Editing a minibinder against a hydrogenase maturation protease

The target is a hydrogenase maturation protease from Paenibacillaceae.

Target sequence: MAHDILILGLGNALHGDDGFGPRIIAELQQTFQFDPKVRLVDGGIMGLSILPLIEEAKAVVVVDTVVLDKEPGTLYKFPISAIESDGEAPMNLHEMGIVEVVQILRGEGKEVPGTVIGIEPHSIIPWTTTFSPVIEEKVPEAMDMVMKEVQELGGEHSCMKLV

Starting binder: SIDVYQYLIDQFEKAKEYVKKMSLKEKPVVLKLMKKLYEKLIEELRESEQFDPEEVEEVEEILEEILEEIEEDIEEEIEELQ

Predicted starting complex, target first:
Amino acid sequence: MAHDILILGLGNALHGDDGFGPRIIAELQQTFQFDPKVRLVDGGIMGLSILPLIEEAKAVVVVDTVVLDKEPGTLYKFPISAIESDGEAPMNLHEMGIVEVVQILRGEGKEVPGTVIGIEPHSIIPWTTTFSPVIEEKVPEAMDMVMKEVQELGGEHSCMKLV
Amino acid sequence: SIDVYQYLIDQFEKAKEYVKKMSLKEKPVVLKLMKKLYEKLIEELRESEQFDPEEVEEVEEILEEILEEIEEDIEEEIEELQ
Repeated sequence: MAHDILILGLGNALHGDDGFGPRIIAELQQTFQFDPKVRLVDGGIMGLSILPLIEEAKAVVVVDTVVLDKEPGTLYKFPISAIESDGEAPMNLHEMGIVEVVQILRGEGKEVPGTVIGIEPHSIIPWTTTFSPVIEEKVPEAMDMVMKEVQELGGEHSCMKLV
Repeated sequence: SIDVYQYLIDQFEKAKEYVKKMSLKEKPVVLKLMKKLYEKLIEELRESEQFDPEEVEEVEEILEEILEEIEEDIEEEIEELQ
């Protein structure tokens, strides 16, 4: 029996578009009721610190900014296993992100089962709490992507819209 | 608006609690990464004209204390295994 599905938002809410992950977590918590086996966590800038929760989860859905040099607002979905662990990857914009998690766990002979839902940022400005318009417009679509992934992992009853 | 200083302190305090639950093999690696993040955050605070240098110094002391507690806990755990 799957113990939990972990939905993890990563990023810096004080750095403009880099707050996307935490924002999606907050929006999902306000919009849906989740089955008890589904956990939503705002990992903030210390996402690596939640390693114990990641190791206990049967599947992880990570929401984060991802820099692959596409148009700002481009949404990505790819397996966590696809992450390169060379330590110089430009895949995230914060030091305690999913790349570091993968590196540590692979050093222990472990893989993280799950998916990254990422967005290409437009503007990462320190000490700014608002999104660029192009990123703000993508919030509903990113939420839909997360909900579809959760339903694929846990079935159609894993979440229900509150409104 | 978000209180920047309190947000940073809360993030490090939350991380400290999670580190306690990690394996002893993982704790030093995570602490090293937390120290790198700490240094970057303090540098960003000092470079910004938004923040009072005396207030930044207070935050620096608080965050250093959190990191020292983590380091001391790890050292104690290692000594207990010997």

Every structure described here, and every gain, loss or tie in binding, is computed rather than measured.

Consider two edits to the starting binder, our first reference: glutamine 11 to glutamate and glutamate 26 to glutamine. Gln11 hydrogen-bonds to the backbone of the target's Ile45, while Glu26, in the binder's second helix, sits near the like charges of target Glu55 and Glu108. Predicted affinity is about the same, so neither edit is kept. Glu11 preserves the backbone bond and Gln26 bonds to both glutamates, but the binder's Lys14 loses its bond to target Asp42, perhaps offsetting any gain.

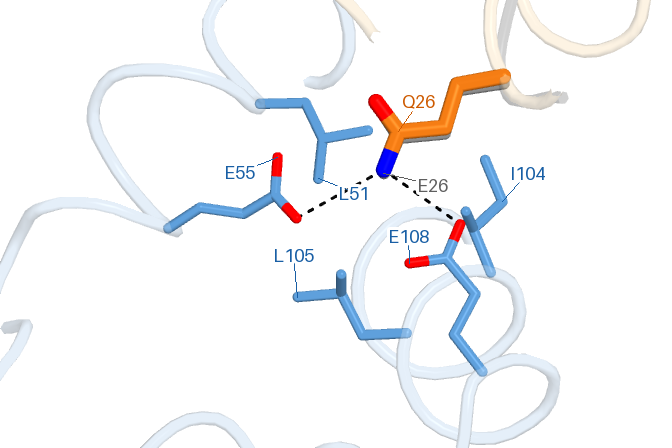
Glutamate 26 to glutamine near target Glu55 and Glu108, with the old side chain gray, the new one orange and target residues blue. Dashes in these pictures mark polar contacts in a single prediction; only those that persist from model to model count as bonds in the text.

The next design changes alanine 15 to valine and phenylalanine 51 to histidine, where the original residues touch target Met46 and Trp127, respectively. The pair appears to impair predicted binding severely. The binder cannot be placed reliably, so there are no contacts to explain why.

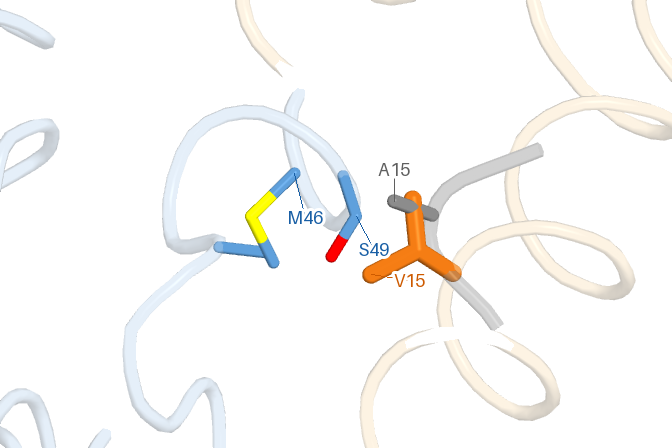
Alanine 15 to valine, beside target Met46 and Ser49.

Tyrosine 18 to leucine replaces a first-helix ring lying against target Ser49, Ile50 and Leu53, while lysine 40 to arginine alters a residue that only grazes target Leu93 and Glu95. The prediction marks this design as affinity-reducing. Arg40 gains a hydrogen bond to target His94, but Leu18 misses Leu53 and contacts with target Glu100 and Glu108 are lost elsewhere, which may outweigh it.

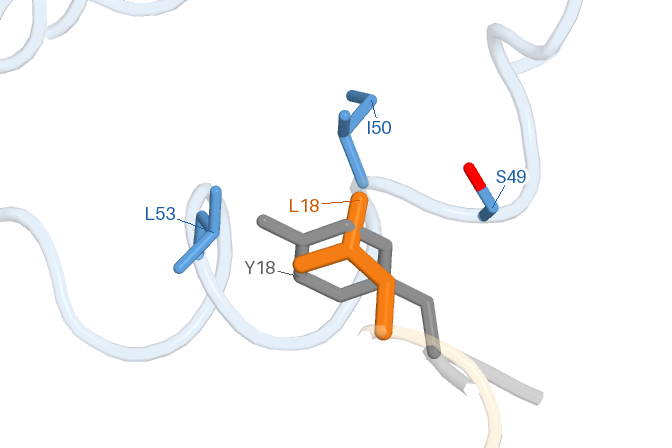
Tyrosine 18 to leucine, beside target Ser49, Ile50 and Leu53.

Alanine 15 to glutamine revisits the spot against target Met46, and methionine 22 to tryptophan changes a loop residue resting on target Ser49 and Pro52. Under this variant, interaction is expected to be strongly disfavoured. No dependable complex emerges. Both side chains grow, so crowding is one possible cause.

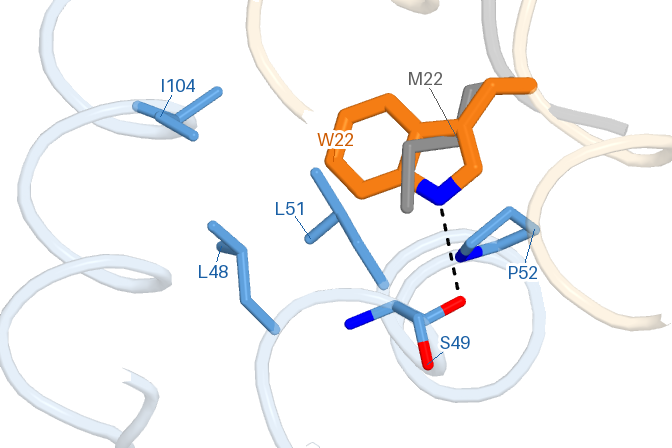
Methionine 22 to tryptophan, near target Ser49, Leu51 and Pro52.

Consider valine 4 to leucine, glutamine 11 to threonine, valine 30 to tyrosine and glutamate 44 to tyrosine. On the target, Val4 touches Leu14 and Trp127, Gln11 bonds to Ile45, Val30 meets Leu48 and Glu44 bonds to His15. Relative to the reference, computed affinity falls sharply. The binding geometry becomes uncertain, and no single edit can be blamed.

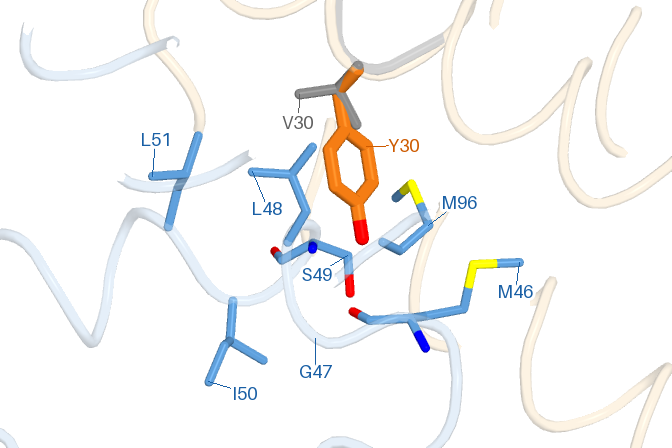
Valine 30 to tyrosine, overlaid on the earlier design's pose near target Met46, Leu48 and Ser49.

Leucine 37 to glycine removes a side chain covering target Ile45 and Met46, and phenylalanine 51 to glutamine replaces the ring beside target Trp127. Together they appear to weaken modelled binding greatly, leaving no trustworthy arrangement of the two proteins. Lost hydrophobic contact is a plausible reason, and glycine may also loosen the second helix.

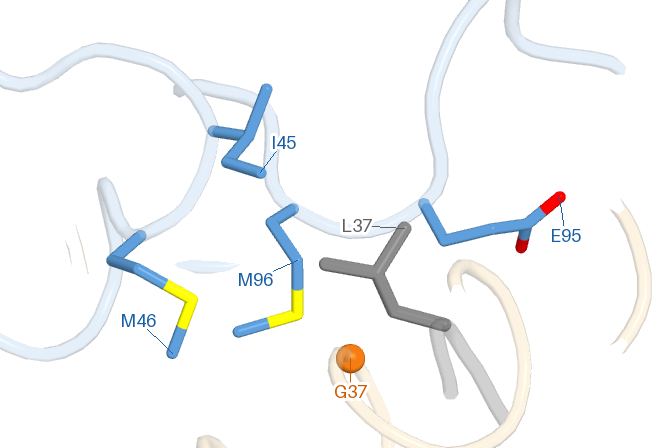
Leucine 37 to glycine, near target Ile45, Met46, Glu95 and Met96.

Another design combines phenylalanine 12 to glutamine, tyrosine 18 to aspartate, methionine 22 to asparagine and glutamate 26 to alanine. The old residues contact the target at Met46, the stretch from Ser49 to Leu53, and Glu108. The computed verdict is strongly affinity-reducing. The binder finds no convincing position, possibly because so much nonpolar surface disappears at once.

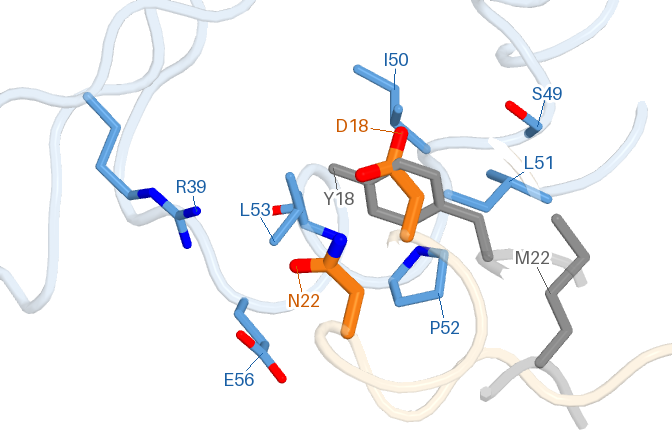
Tyrosine 18 to aspartate and methionine 22 to asparagine, overlaid on the earlier design's pose near target Ser49, Ile50 and Pro52.

Next come lysine 21 to arginine, glutamate 26 to aspartate, leucine 37 to isoleucine and leucine 41 to tyrosine. On the target, Lys21 touches Pro52, Glu26 meets Leu51 and Glu108, Leu37 covers Ile45 and Met46, and Leu41 skims Ile45 and Trp127. Interaction is predicted to be essentially unaffected, and the reference stays. Arg21 forms a salt bridge with target Glu56, Tyr41 hydrogen-bonds to target Asn12, and Ile37 still reaches Met46. Asp26, however, gives up its packing while remaining near like charges, which may cancel the gains.

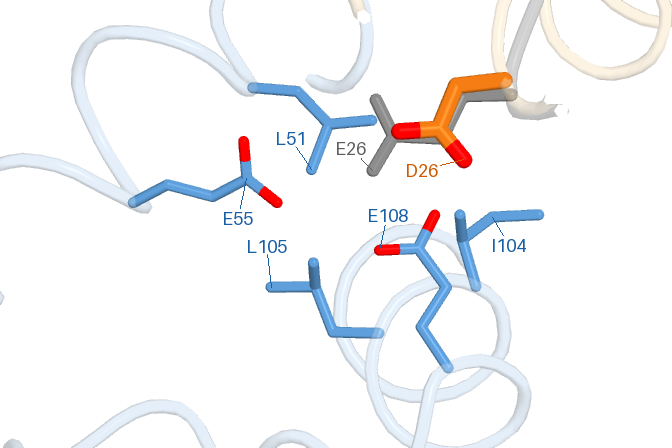
Glutamate 26 to aspartate, near target Leu51, Glu55 and Glu108.

Consider lysine 14 to arginine, tyrosine 18 to asparagine, serine 23 to asparagine and glutamate 26 to glutamine. Lys14 bonds to the backbone of target Asp42, Tyr18 lies over target Ser49, Ile50 and Leu53, Ser23 brushes target Glu108, and Glu26 faces the acidic pair. Predicted affinity rises, and this design becomes the reference, carrying all four edits forward.

Arg14 and Asn23 behave much like their predecessors, while Asn18 gains a hydrogen bond to Ser49 and Gln26 gains one to Glu108. Replacing a repelled carboxylate with a neutral hydrogen-bond donor probably helps. Still, Gln26 brings no net gain when paired with Glu11, so the credit belongs to the set.

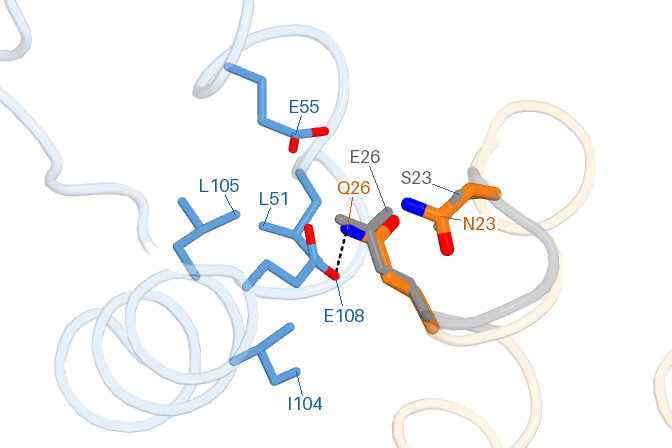
Glutamate 26 to glutamine and serine 23 to asparagine, near target Leu51, Glu55 and Glu108.

Alanine 15 to valine, leucine 33 to phenylalanine, leucine 37 to phenylalanine and phenylalanine 51 to leucine all exchange nonpolar side chains. The originals touch target Ile45, Met46, Met96, Glu100 and Trp127. The combination appears to impair predicted binding. Leu51 loses hold of Trp127, and neither Phe37 nor the binder's Phe12 now reaches Met46, which may explain the drop. Val15 fits against target Met46 and Ser49, so valine here need not prevent docking.

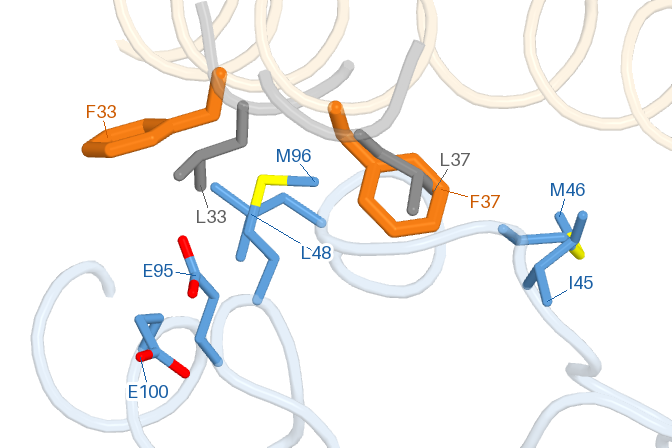
Leucines 33 and 37 to phenylalanine, near target Ile45, Leu48 and Met96.

Valine 4 to proline alters a residue touching target Leu14 and Trp127, and leucine 33 to lysine alters one touching target Met96 and Glu100. The prediction is affinity-enhancing, and both edits join the reference. Lys33 keeps those neighbours and adds target Leu48. Its long carbon chain and positive tip plausibly suit this partly greasy, partly acidic patch, although no salt bridge is seen. Pro4, near the start of the first helix where proline is often tolerated, retains Trp127, and the binder's Tyr7 gains a bond to the backbone of target Ala13. Either edit could be responsible.

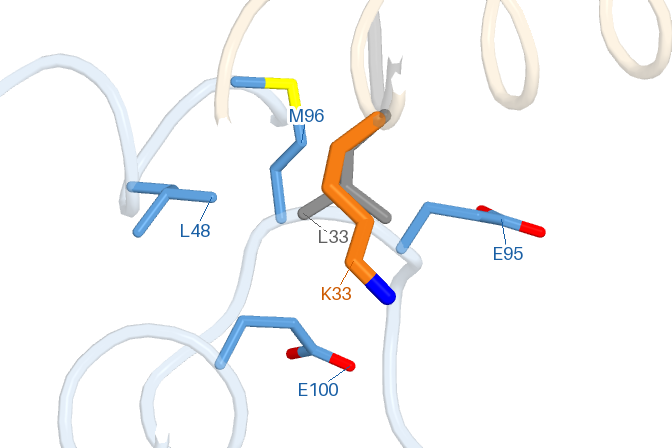
Leucine 33 to lysine, near target Leu48, Met96 and Glu100.

Leucine 37 to glutamate changes a contact with target Ile45, Met46 and Glu95, while leucine 81 to alanine changes a third-helix residue with no lasting target contact. Under this variant, modelled interaction is disfavoured. Glu37 no longer engages the target, probably because a negative charge suits neither the hydrophobic pair nor Glu95. An indirect effect of Ala81 remains possible.

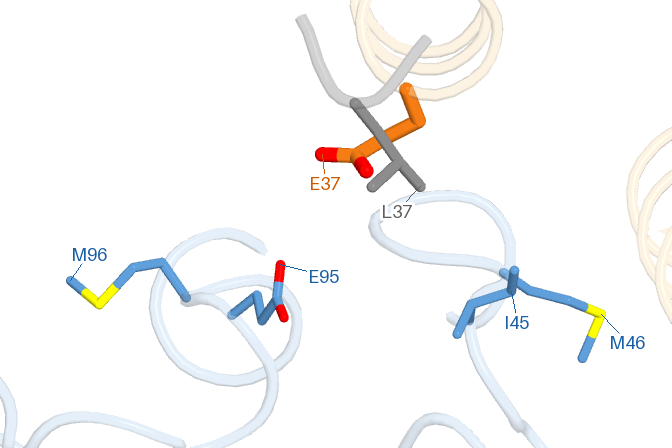
Leucine 37 to glutamate, near target Ile45, Met46 and Glu95.

Consider lysine 21 to arginine and methionine 22 to tyrosine. Lys21 only just reaches target Pro52, while Met22 nestles against target Ser49, Leu51 and Pro52. Computed affinity is lower than the reference's. Yet Arg21 settles onto Pro52, and Tyr22 keeps its neighbours while adding hydrogen bonds to the target's backbone, so the contacts do not explain the loss.

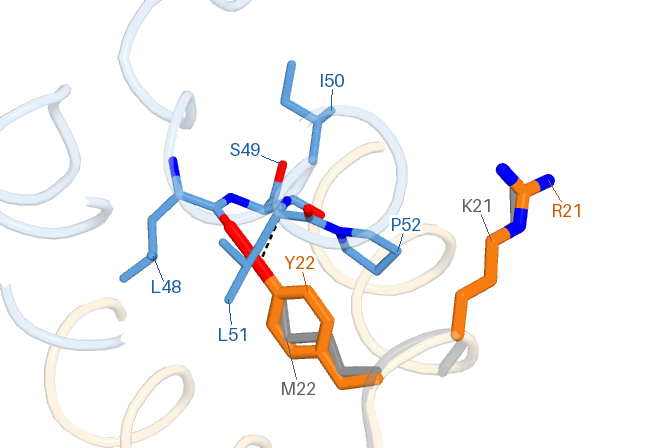
Methionine 22 to tyrosine and lysine 21 to arginine, near target Leu48, Ser49, Leu51 and Pro52.

Glutamine 11 to lysine and arginine 14 to tyrosine come with methionine 34 to phenylalanine and phenylalanine 51 to tyrosine. On the target, Gln11 and Arg14 bond to the backbone at Ile45 and Asp42, Met34 touches Met46 and Met96, and Phe51 meets Trp127. These edits appear to weaken predicted binding. Lys11 takes over the Asp42 bond and adds a salt bridge, Tyr14 leans on target Ile50, and the other new rings keep the old partners. Lost hydrogen bonds to the target's Ile45 and Ala13 may be what costs the design.

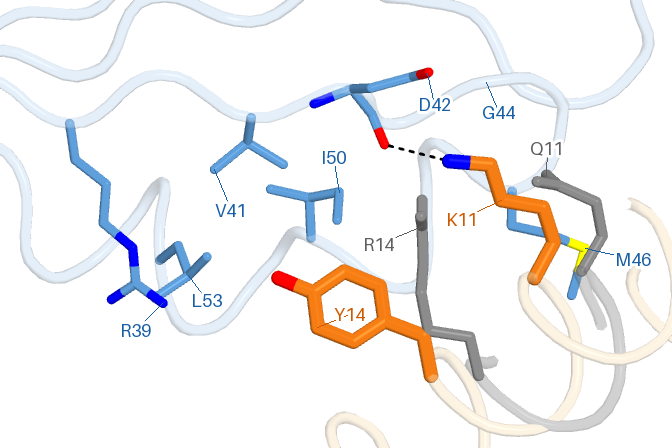
Glutamine 11 to lysine and arginine 14 to tyrosine, near target Asp42, Met46 and Ile50.

Now take methionine 22 to alanine, glutamine 26 to arginine, lysine 36 to glutamine and glutamate 39 to aspartate. On the target, Met22 covers Ser49, Leu51 and Pro52, Gln26 bonds to Glu108, Lys36 touches Glu95, and Glu39 has no regular partner. The computed verdict is strongly affinity-reducing. Arg26 forms salt bridges with target Glu55 and Glu108 but approaches the positive Lys110 beside them. Ala22 retains only Pro52, and Gln36 leaves Glu95. Lost packing and new repulsion may together outweigh the bridges.

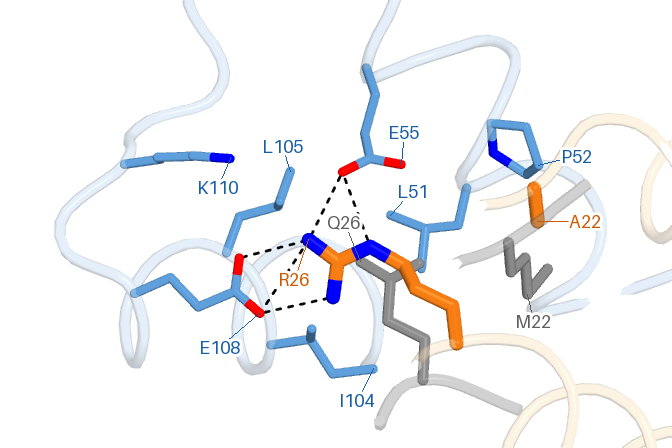
Glutamine 26 to arginine and methionine 22 to alanine, near target Pro52, Glu55, Glu108 and Lys110.

Glutamine 26 to glutamate replaces the amide bonded to target Glu108, and lysine 33 to methionine replaces the side chain spanning target Leu48, Met96 and Glu100. Interaction is expected to be disfavoured. Glu26 again sits near the negative charges of target Glu55 and Glu108, and Met33 loses Glu100. Both suggest a poorer match to the acidic surface, though their effects cannot be separated.

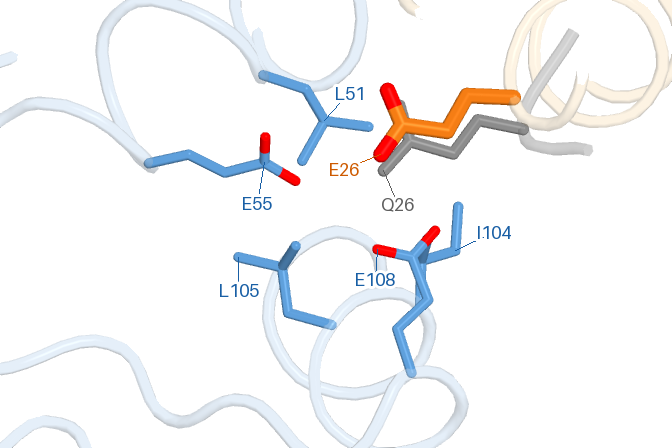
Glutamine 26 to glutamate, near target Leu51, Glu55 and Glu108.

The best design overall carries Pro4, Arg14, Asn18, Asn23, Gln26 and Lys33. It is predicted to bind far better than the starting binder, and its interface is modelled with confidence.

Final binder: SIDPYQYLIDQFERAKENVKKMNLKQKPVVLKKMKKLYEKLIEELRESEQFDPEEVEEVEEILEEILEEIEEDIEEEIEELQ

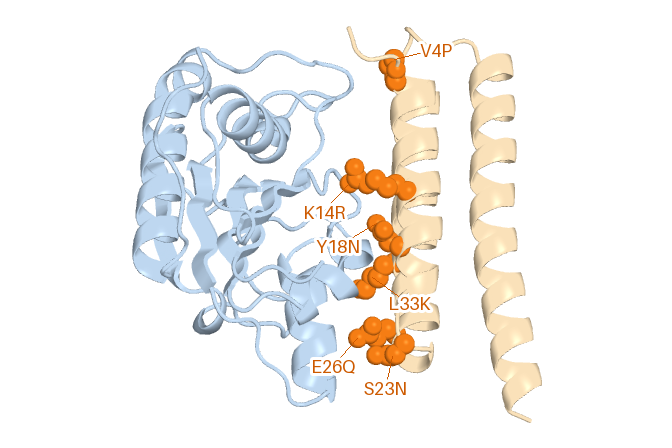
The whole final complex, with the target pale blue, the binder pale orange and side chains that differ from the start as orange spheres.

For this target, the predictions favour a nonpolar centre, with the binder's Phe12, Ala15, Val30, Met34 and Leu37 covering target Ile45, Met46, Leu48 and Met96. To either side, they favour a flexible Met22 against target Leu51 and Pro52, and hydrophobic Pro4, Leu8, Leu45 and Phe51 around target Trp127. Hydrogen bonds complete the interface: Tyr7, Gln11 and Arg14 reach the target's backbone, Asn18 its Ser49 and Glu44 its His15. Facing the target's glutamates, the preferred combination has a neutral amide at binder position 26 and lysines at 33, 36 and 40.

Because the edits come in groups, the warnings are inferences. The predictions lean against negative charge at binder positions 26 and 37, glycine at 37, replacing Met22 or Phe51, and enlarging Ala15. They also show that an extra salt bridge or hydrogen bond need not improve a design, especially when existing contacts are lost along the way.